The target was the protein with UniProt accession A7UA95.

Target sequence: ASLSLLSISDLVPDLQFIFFWMSNAIEILYFIQQKSPAYMQTIELMDDKAGSKESLLSATISANEEAMTILEEVIMYTFQQCVYYITKTLYVVLPGLLDCNPFGTEPSSEQCRRAAGVCVCAVCVMPEAVRRVVSVFQTTSDLLQQYQVHSEIQSQMFAYLFFFTNVSLFNQLIDKGPARGWFQRSRVLQIQASVKILLDWAKGAGHNHLAQKFFAKFCSTVTILASPPQQLSQMSWKALCAEHPSLKPVQLHRILTQYQLMAELGPLPIWQPSSEDEAYIYRTVDLLESFENH

Starting minibinder: SKVRITIEVEGPPEVAEILAEVIRWLAEEAGAEEVEVRVEDGRVTITITGLSEEFAKYLLELIKRLAEKYGVKVTYEIEEL

This is the structural model for those sequences.
């Protein structure tokens, strides 16, 4: 039987319904917020002979707060459902970034040229695996724009998608990288090129700052692994921590250990952890990241 | 395959009436042909006509989640038109 890969396009009808309801709830919330001041002002102008004005005002405030609370819950629920469906797709397609060759001339080069508008050459390709990831981000962007979702909500959604991408790729690289050969230098350079395609998408879509913030751990990892040995071996542990603050001591230690092995720099430690960090470089409980981070 | 949904909400009046307003707005934005809200004997009854069955089921699932969170009881009937 042929392999069937999950595609974001299969989820578009469901996502359209969820985005529609989210956008509607936002519009109702805005309507209530606009009408509440005018209604309260009408109450304040009433003749308060029996003291009913204070009671009506209090009831109106309470009713508006309850309505806004309900609408905020609807918005949060629909947002979580969107993220759930999108990240299910993203989870399936992200591992392909670690195994693809963006420098190749395979049939996917033609697809990359058409999807990304890049010319066909050995260094300007978008493999099918990268195209699938970019397609998830692009489709999400298109749906958010189609339903005119508020820009703050759009930013929160992409922040989470970059966070999810970061955790998924980092954990797989750390956990499976030795067995899969993902720490080999030629593979790291391919991964770096694939990540650059996604980062270029983020920049062109106006989400560069979100990618810089929430995709930092994986990008730092790839930057370190792609560094020339002469440059990296001359950097102190303290300097590396300062350049890559997203990496925990155990994570940096593991990355440098793999780098030293693959670059054949011998068995002697090159990077000496600070005395403060030395207690933490073997804390394996901190090695992998959680998808439940806020 | 359009349907009519009749939703009854029992609970604190302030919450039930606000939930009804949210339901009305959501149904109208979804293209409902008619939305009627009645308050009778301490109950709020919402009748929504003209939604597709698929949208109606999605709306009901959202309403059930909100009702459970805010301590109101919701029952409903779906009728094909």
């Amino acid at each position: 039987a042929s392999l069937s890969l999950l595609s974001i396009s299969d989820l578009v009808p469901d996502l359209q319904f969820i985005f529609f309801w989210m956008s509607n709830a936002i519009e109702i919330l805005y309507f209530i917020q606009q009408k509440s001041p005018a209604y309260m002002q009408t109450i304040e102008l009433m003749d308060d002979k029996a003291g009913s004005k204070e009671s009506l005002l209090s009831a109106t405030i309470s009713a508006n707060e309850e309505a806004m609370t309900i609408l905020e819950e609807v918005i949060m629920y629909t947002f979580q459902q969107c993220v759930y469906y999108i990240t299910k797709t993203l989870y399936v397609v992200l591992p392909g970034l670690l195994d693809c060759n963006p420098f190749g001339t395979e049939p996917s080069s033609e697809q990359c040229r058409r999807a990304a508008g890049v010319c066909v050459c050995a260094v300007c390709v978008m493999p099918e695996a990268v195209r699938r990831v970019v397609s998830v981000f692009q489709t999400t962007s298109d749906l958010l724009q189609q339903y005119q979702v508020h820009s703050e909500i759009q930013s929160q959604m992409f922040a989470y998608l970059f966070f999810f991408t970061n955790v998924s790729l980092f954990n797989q690289l750390i956990d499976k990288g030795p067995a899969r050969g993902w720490f080999q230098r030629s593979r790291v350079l391919q991964i770096q090129a694939s990540v650059k395609i996604l980062l270029d998408w983020a920049k062109g879509a106006g989400h560069n700052h979100l990618a810089q913030k929430f995709f930092a751990k994986f990008c730092s990892t790839v930057t370190i692994l792609a560094s020339p040995p002469q440059q990296l071996s001359q950097m102190s542990w303290k300097a590396l921590c300062a350049e890559h603050p997203s990496l925990k001591p155990v994570q940096l230690h593991r990355i440098l250990t793999q780098y030293q092995l693959m670059a054949e720099l011998g068995p002697l430690p090159i990077w000496q952890p600070s005395s403060e960090d030395e207690a933490y470089i073997y804390r394996t409980v901190d090695l992998l990241e959680s998808f439940e981070n806020h | 395959s359009k349907v009519r949904i009749t939703i009854e909400v029992e609970g604190p009046p302030e919450v039930a009436e606000i939930l009804a307003e949210v339901i009305r707005w959501l149904a109208e934005e979804a293209g409902a042909e008619e939305v009627e809200v009645r308050v009778e004997d301490g109950r709020v009854t919402i009748t929504i006509t003209g939604l597709s069955e698929e949208f109606a089921k999605y709306l009901l699932e959202l309403i059930k989640r909100l009702a459970e969170k805010y301590g109101v009881k919701v029952t409903y009937e779906i009728e094909e038109l």

Nothing was measured in a lab: the structures were predicted, and each outcome was judged by a computed interface score.

The first step combined Ile18→Leu in the binder's first helix with Phe55→Met in its second. Predicted binding stayed just as poor. Neither version could be placed reliably on the target, leaving no contacts to interpret, and the starting design remained the template for further mutations.

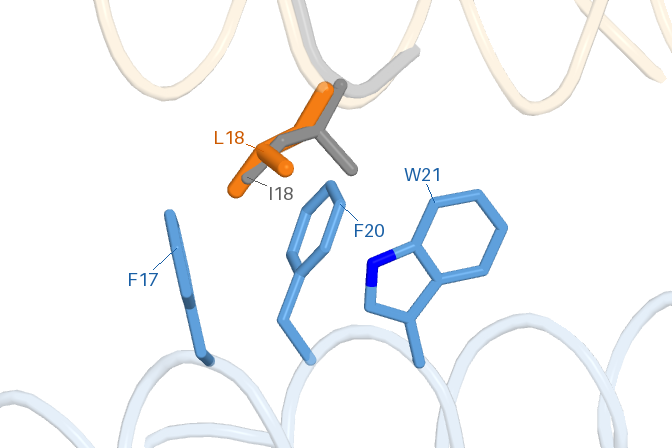
Ile18→Leu near target Phe17, Phe20 and Trp21, with the old binder overlaid on the new pose (old side chain gray, new orange, target residues blue). Dashes in these pictures mark polar contacts in a single prediction; the text counts only contacts that most of the models share.

Next came Leu62→Ile and Arg65→Tyr, both in the second helix. This design was far superior by the score and became the template. A defined pose emerged, with Ile62 nestled against target Trp21, Val74, Tyr77 and Thr78, while Tyr65 lay against target Tyr77 and hydrogen-bonded to Glu73. A branched aliphatic chain and an aromatic ring plausibly suited this largely hydrophobic patch, though their contributions could not be separated.

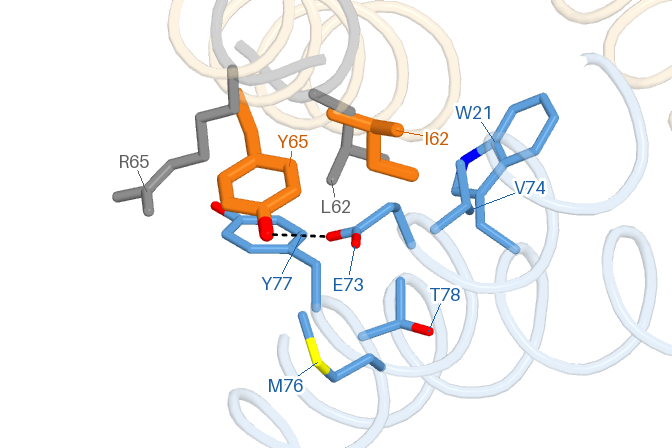
Leu62→Ile and Arg65→Tyr with target Trp21, Glu73, Val74, Tyr77 and Thr78.

Trp25→His, in the first helix, left predicted binding about the same and was not kept. Tryptophan had touched target Ile28, Ile32 and Ala67, whereas the smaller histidine reached only Ile28. Shifts elsewhere, including a new hydrogen bond from binder Tyr58 to target Asp14, may have offset the lost packing.

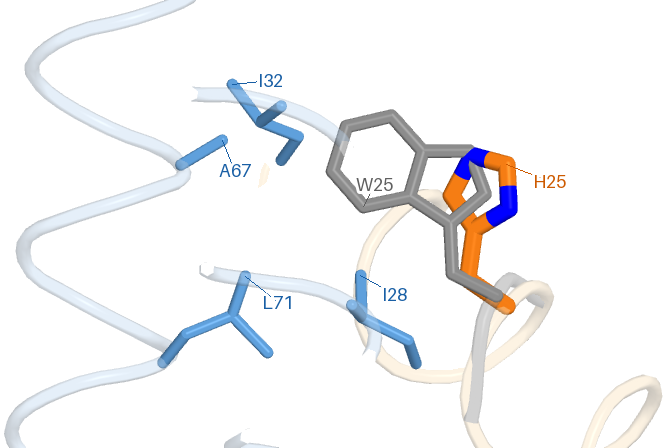
Trp25→His beside target Ile28, Ile32, Ala67 and Leu71.

The fourth step made Leu51→Ile in the third strand, with Glu54→Arg and Phe55→Met in the second helix. Together they were expected to enhance affinity, and all were carried forward. Arg54 kept the contact with target Phe17 and added a salt bridge to Asp14, which glutamate could not offer. Flexible Met55 retained the phenylalanine's contacts and also packed against target Trp21, while position 51 lost its hold on that ring. The charge pairing was a plausible contributor, but was not tested alone.

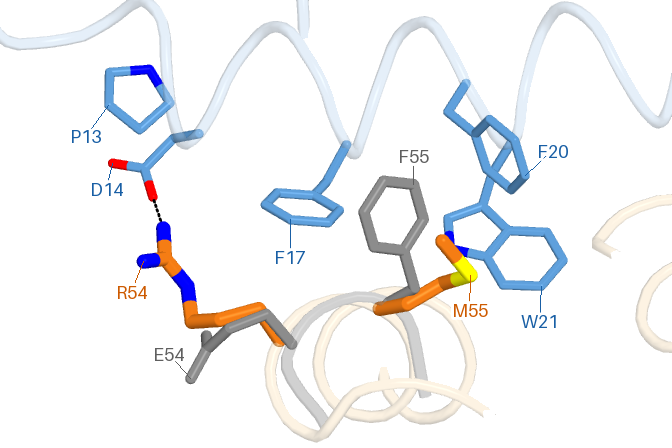
Phe55→Met and Glu54→Arg with target Asp14, Phe17, Phe20 and Trp21.

With Leu19→Tyr and Leu26→Gly in the first helix, predicted binding was far weaker, so the template stood. Leu19 had rested on target Ile70, and Leu26 on target Trp21, Asn24, Ala25 and Ile28. Afterward there was no reliable pose at all. Glycine removes side-chain packing and tends to destabilize helices, while tyrosine may have been too bulky at position 19. Either could have been responsible.

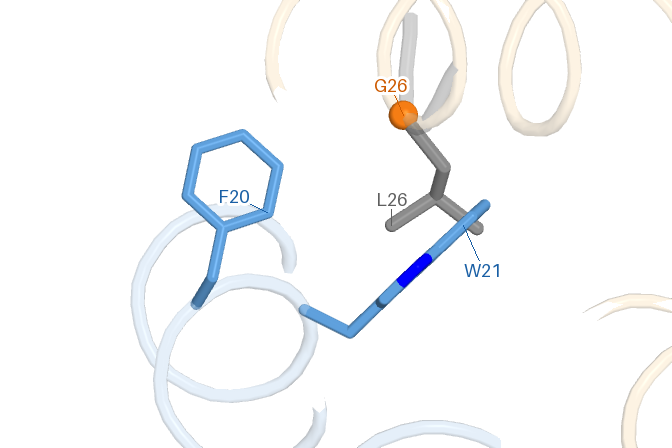
Leu26→Gly near target Phe20 and Trp21, with the old binder superimposed on the new pose.

The sixth step brought Ile51→Leu, Tyr58→Phe in the second helix, and Leu81→Lys at the binder's end. The result was superior by the score and replaced the template. Lacking a hydroxyl, Phe58 gave up the hydrogen bond to target Asp14, but kept Phe17 and Ile18 and reached Trp21, Tyr77 and Thr78. Positions 51 and 81 made no lasting target contact, and binder Leu26 traded target Trp21 for Val74. The contacts did not settle which mutation helped.

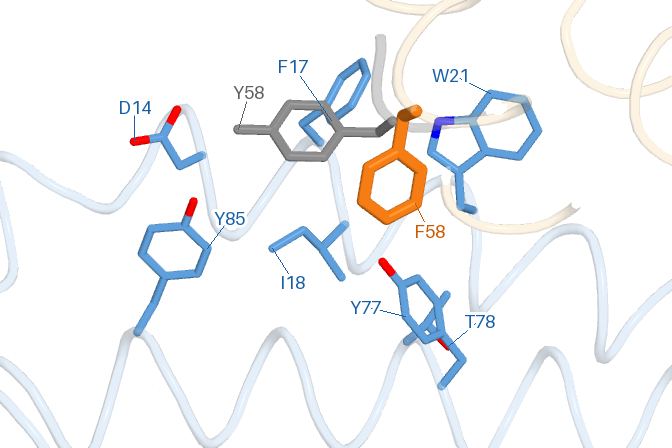
Tyr58→Phe among target Asp14, Phe17, Ile18, Trp21, Tyr77 and Thr78.

Glu21→Gln, in the first helix, was expected to make little difference to affinity and was set aside. Glutamate had no consistent partner, whereas glutamine touched target Leu45, and binder Glu14 gained a salt bridge to target Lys49. Some packing on target Trp21 and Val74 disappeared, perhaps cancelling those gains.

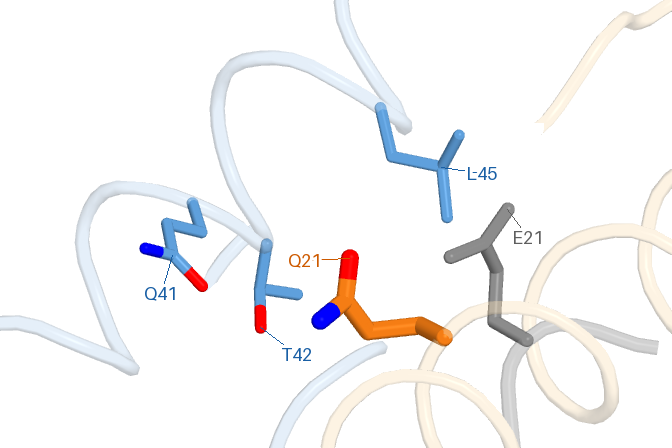
Glu21→Gln near target Gln41, Thr42 and Leu45.

Pairing Ile62→Met with Tyr65→Arg gave a design roughly level by the score, and the template was retained. Met62 held on to target Trp21 and Tyr77 but not Val74. Arg65 replaced tyrosine's hydrogen bond to target Glu73 with a salt bridge, still leaned on Tyr77, and hydrogen-bonded to Gln80. The original arginine was therefore workable at position 65, hinting that position 62 had mattered more in the second step.

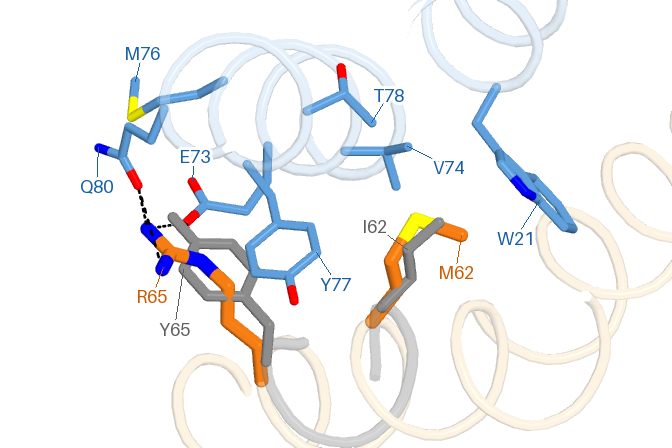
Tyr65→Arg and Ile62→Met with target Trp21, Glu73, Val74, Tyr77 and Gln80.

The ninth step joined Glu10→Lys in the first strand to Phe58→Tyr and Glu61→Gln in the second helix. Predicted binding was stronger, and this became the template. Tyr58 recovered its hydrogen bond to target Asp14 at the cost of phenylalanine's wider packing, and binder Leu26 regained target Trp21 and a backbone hydrogen bond to Asn24. Position 10 had no regular target partner, and position 61 only grazed target Tyr77 before and after. Since swaps in both directions at position 58 had accompanied gains, the hydroxyl alone could not explain both steps.

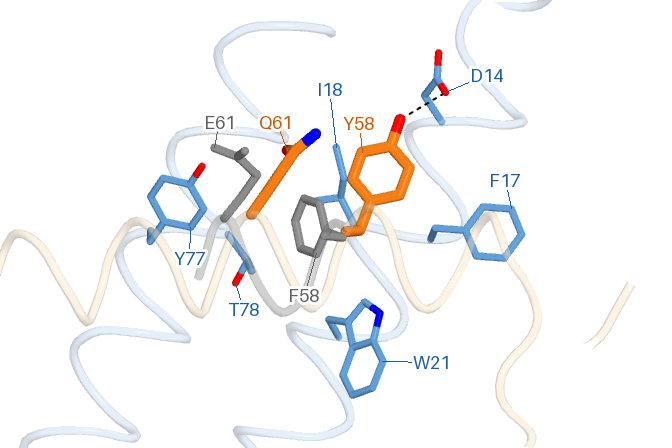
Phe58→Tyr and Glu61→Gln with target Asp14, Phe17, Ile18, Trp21 and Tyr77.

Glu21→Gln was then combined with Arg43→Glu in the third strand and Glu53→Lys in the second helix. Expected affinity hardly moved, and none was adopted. These positions made no persistent target contact in either version, which probably explained their tolerance of altered charge.

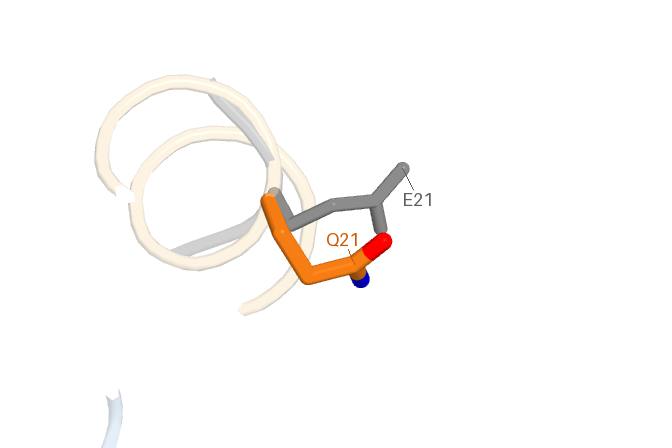
Glu21→Gln, with no target residue close enough to be drawn.

The eleventh step tried Lys10→Glu and Gln61→Glu with Tyr70→Phe in the second helix. The set was expected to reduce affinity sharply and was dropped. Contacts at positions 10 and 61 were unchanged. Binder Phe70 still lay against target Ile70 and Glu73, and even added Thr69. However, binder Lys69 lost its salt bridge to target Glu73, and binder Leu26 its backbone hydrogen bond to target Asn24. The tyrosine hydroxyl may have supported the polar arrangement around Glu73, although it showed no hydrogen bond of its own to the target.

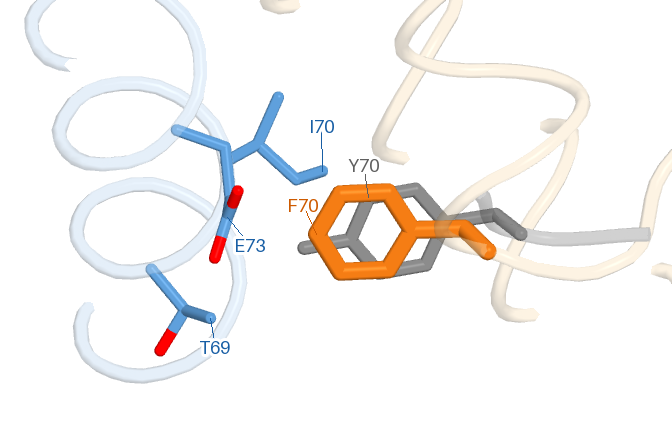
Binder Tyr70→Phe against target Thr69, Ile70 and Glu73.

A design carrying Ile62→Leu and Tyr70→Ile was far inferior by the score and was discarded. Leu62 touched target Trp21 and Tyr77 but missed Val74 and Thr78, while the binder's new Ile70 kept target Ile70 and lost Glu73. The pose shifted too, costing binder Val22 and Trp25 some of their packing. Leucine's different branching may have fitted less well, but its effect could not be separated from the removal of tyrosine.

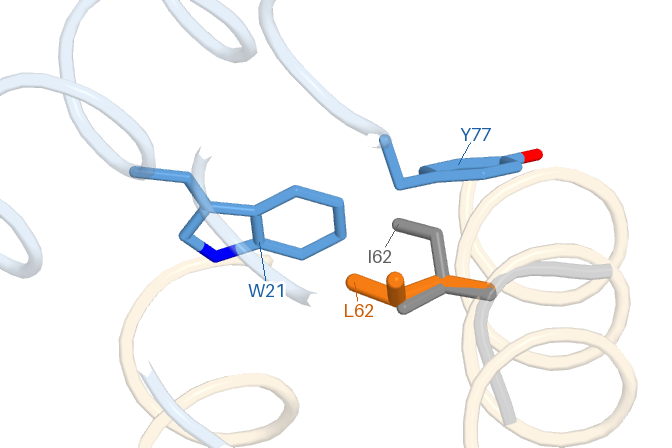
Ile62→Leu near target Trp21 and Tyr77, with the old binder overlaid on the new pose.

The thirteenth step repeated Lys10→Glu and Gln61→Glu, this time with Glu21→Leu. Predicted binding was essentially unchanged, and the template stayed. Positions 10 and 21 still had no stable target contact, and Glu61 merely brushed target Tyr77. Unless Leu21 masked a loss, the substitutions at 10 and 61 mattered little. That pointed to Tyr70→Phe as the damaging mutation in the eleventh step, and to Phe58→Tyr as the useful one in the ninth.

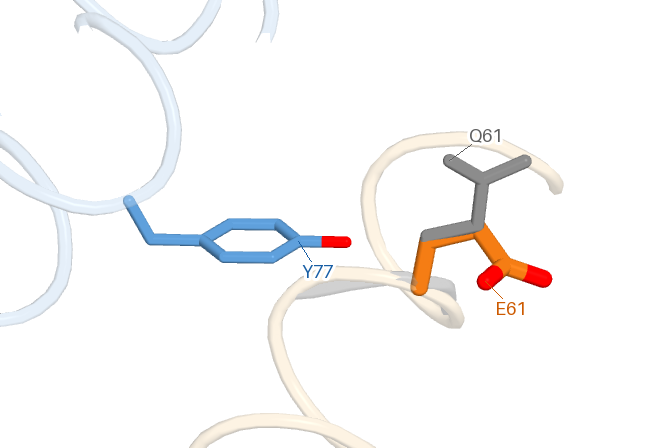
Gln61→Glu beside target Tyr77.

Leu26→Phe in the first helix and Lys69→His in the second made predicted binding much weaker, and neither was kept. Phe26 retained most of leucine's partners and extended to target Leu71 and Val74, but binder Leu19, Val22 and Leu51 lost their contacts with target Ile70, Leu71 and Trp21, respectively. His69 offered target Glu73 a hydrogen bond in place of a salt bridge. The larger ring may have displaced its neighbors, the lost charge may have hurt, or both.

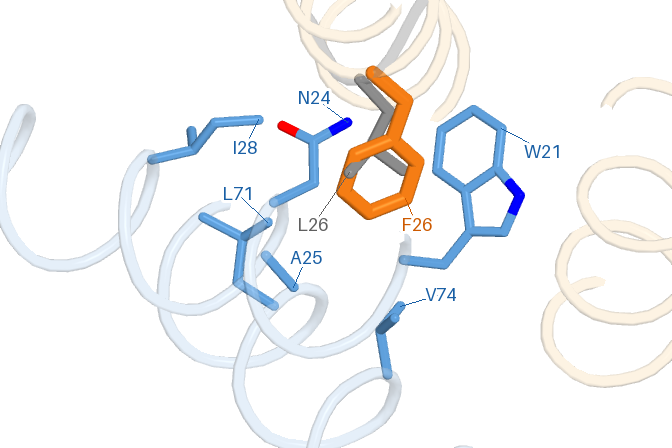
Leu26→Phe among target Trp21, Asn24, Ala25, Ile28, Leu71 and Val74.

The best design overall was the template from the ninth step, far superior to the start by the score. It carried Glu10→Lys, Glu54→Arg, Phe55→Met, Glu61→Gln, Leu62→Ile, Arg65→Tyr and Leu81→Lys.

Final sequence: SKVRITIEVKGPPEVAEILAEVIRWLAEEAGAEEVEVRVEDGRVTITITGLSERMAKYLLQIIKYLAEKYGVKVTYEIEEK

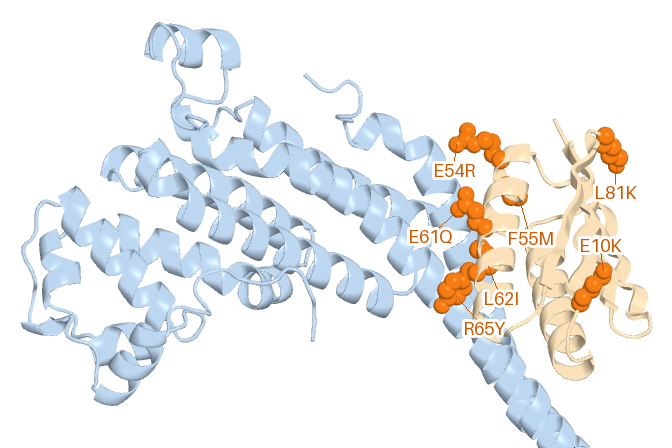
The final complex, with the target pale blue, the binder pale orange and side chains that differ from the start as orange spheres.

For this target, the predictions favored two binder helices covering the hydrophobic surface around target Phe17, Trp21, Ile28, Ile70, Val74 and Tyr77. The first helix supplied nonpolar Ile18, Leu19, Val22 and Leu26, plus a ring at position 25, where histidine could stand in for tryptophan. The second supplied Met55, Leu59, Ile62 and Leu66, with methionine tolerated at 62 alongside Arg65.

Around that core, the predictions favored positive charges or hydrogen-bond donors facing the target's acids. Binder Arg54 and Tyr58 met target Asp14, though phenylalanine also served at 58. Binder Lys69, Tyr70 and either tyrosine or arginine at 65 surrounded target Glu73. Binder positions 10, 21, 43, 53 and 61 appeared permissive.

The changes to avoid, each tested only in combination, were replacing binder Tyr70, pairing Tyr19 with Gly26, pairing Phe26 with His69, and probably placing leucine at 62. Extra contacts at one position did not ensure stronger predicted binding when its neighbors lost theirs.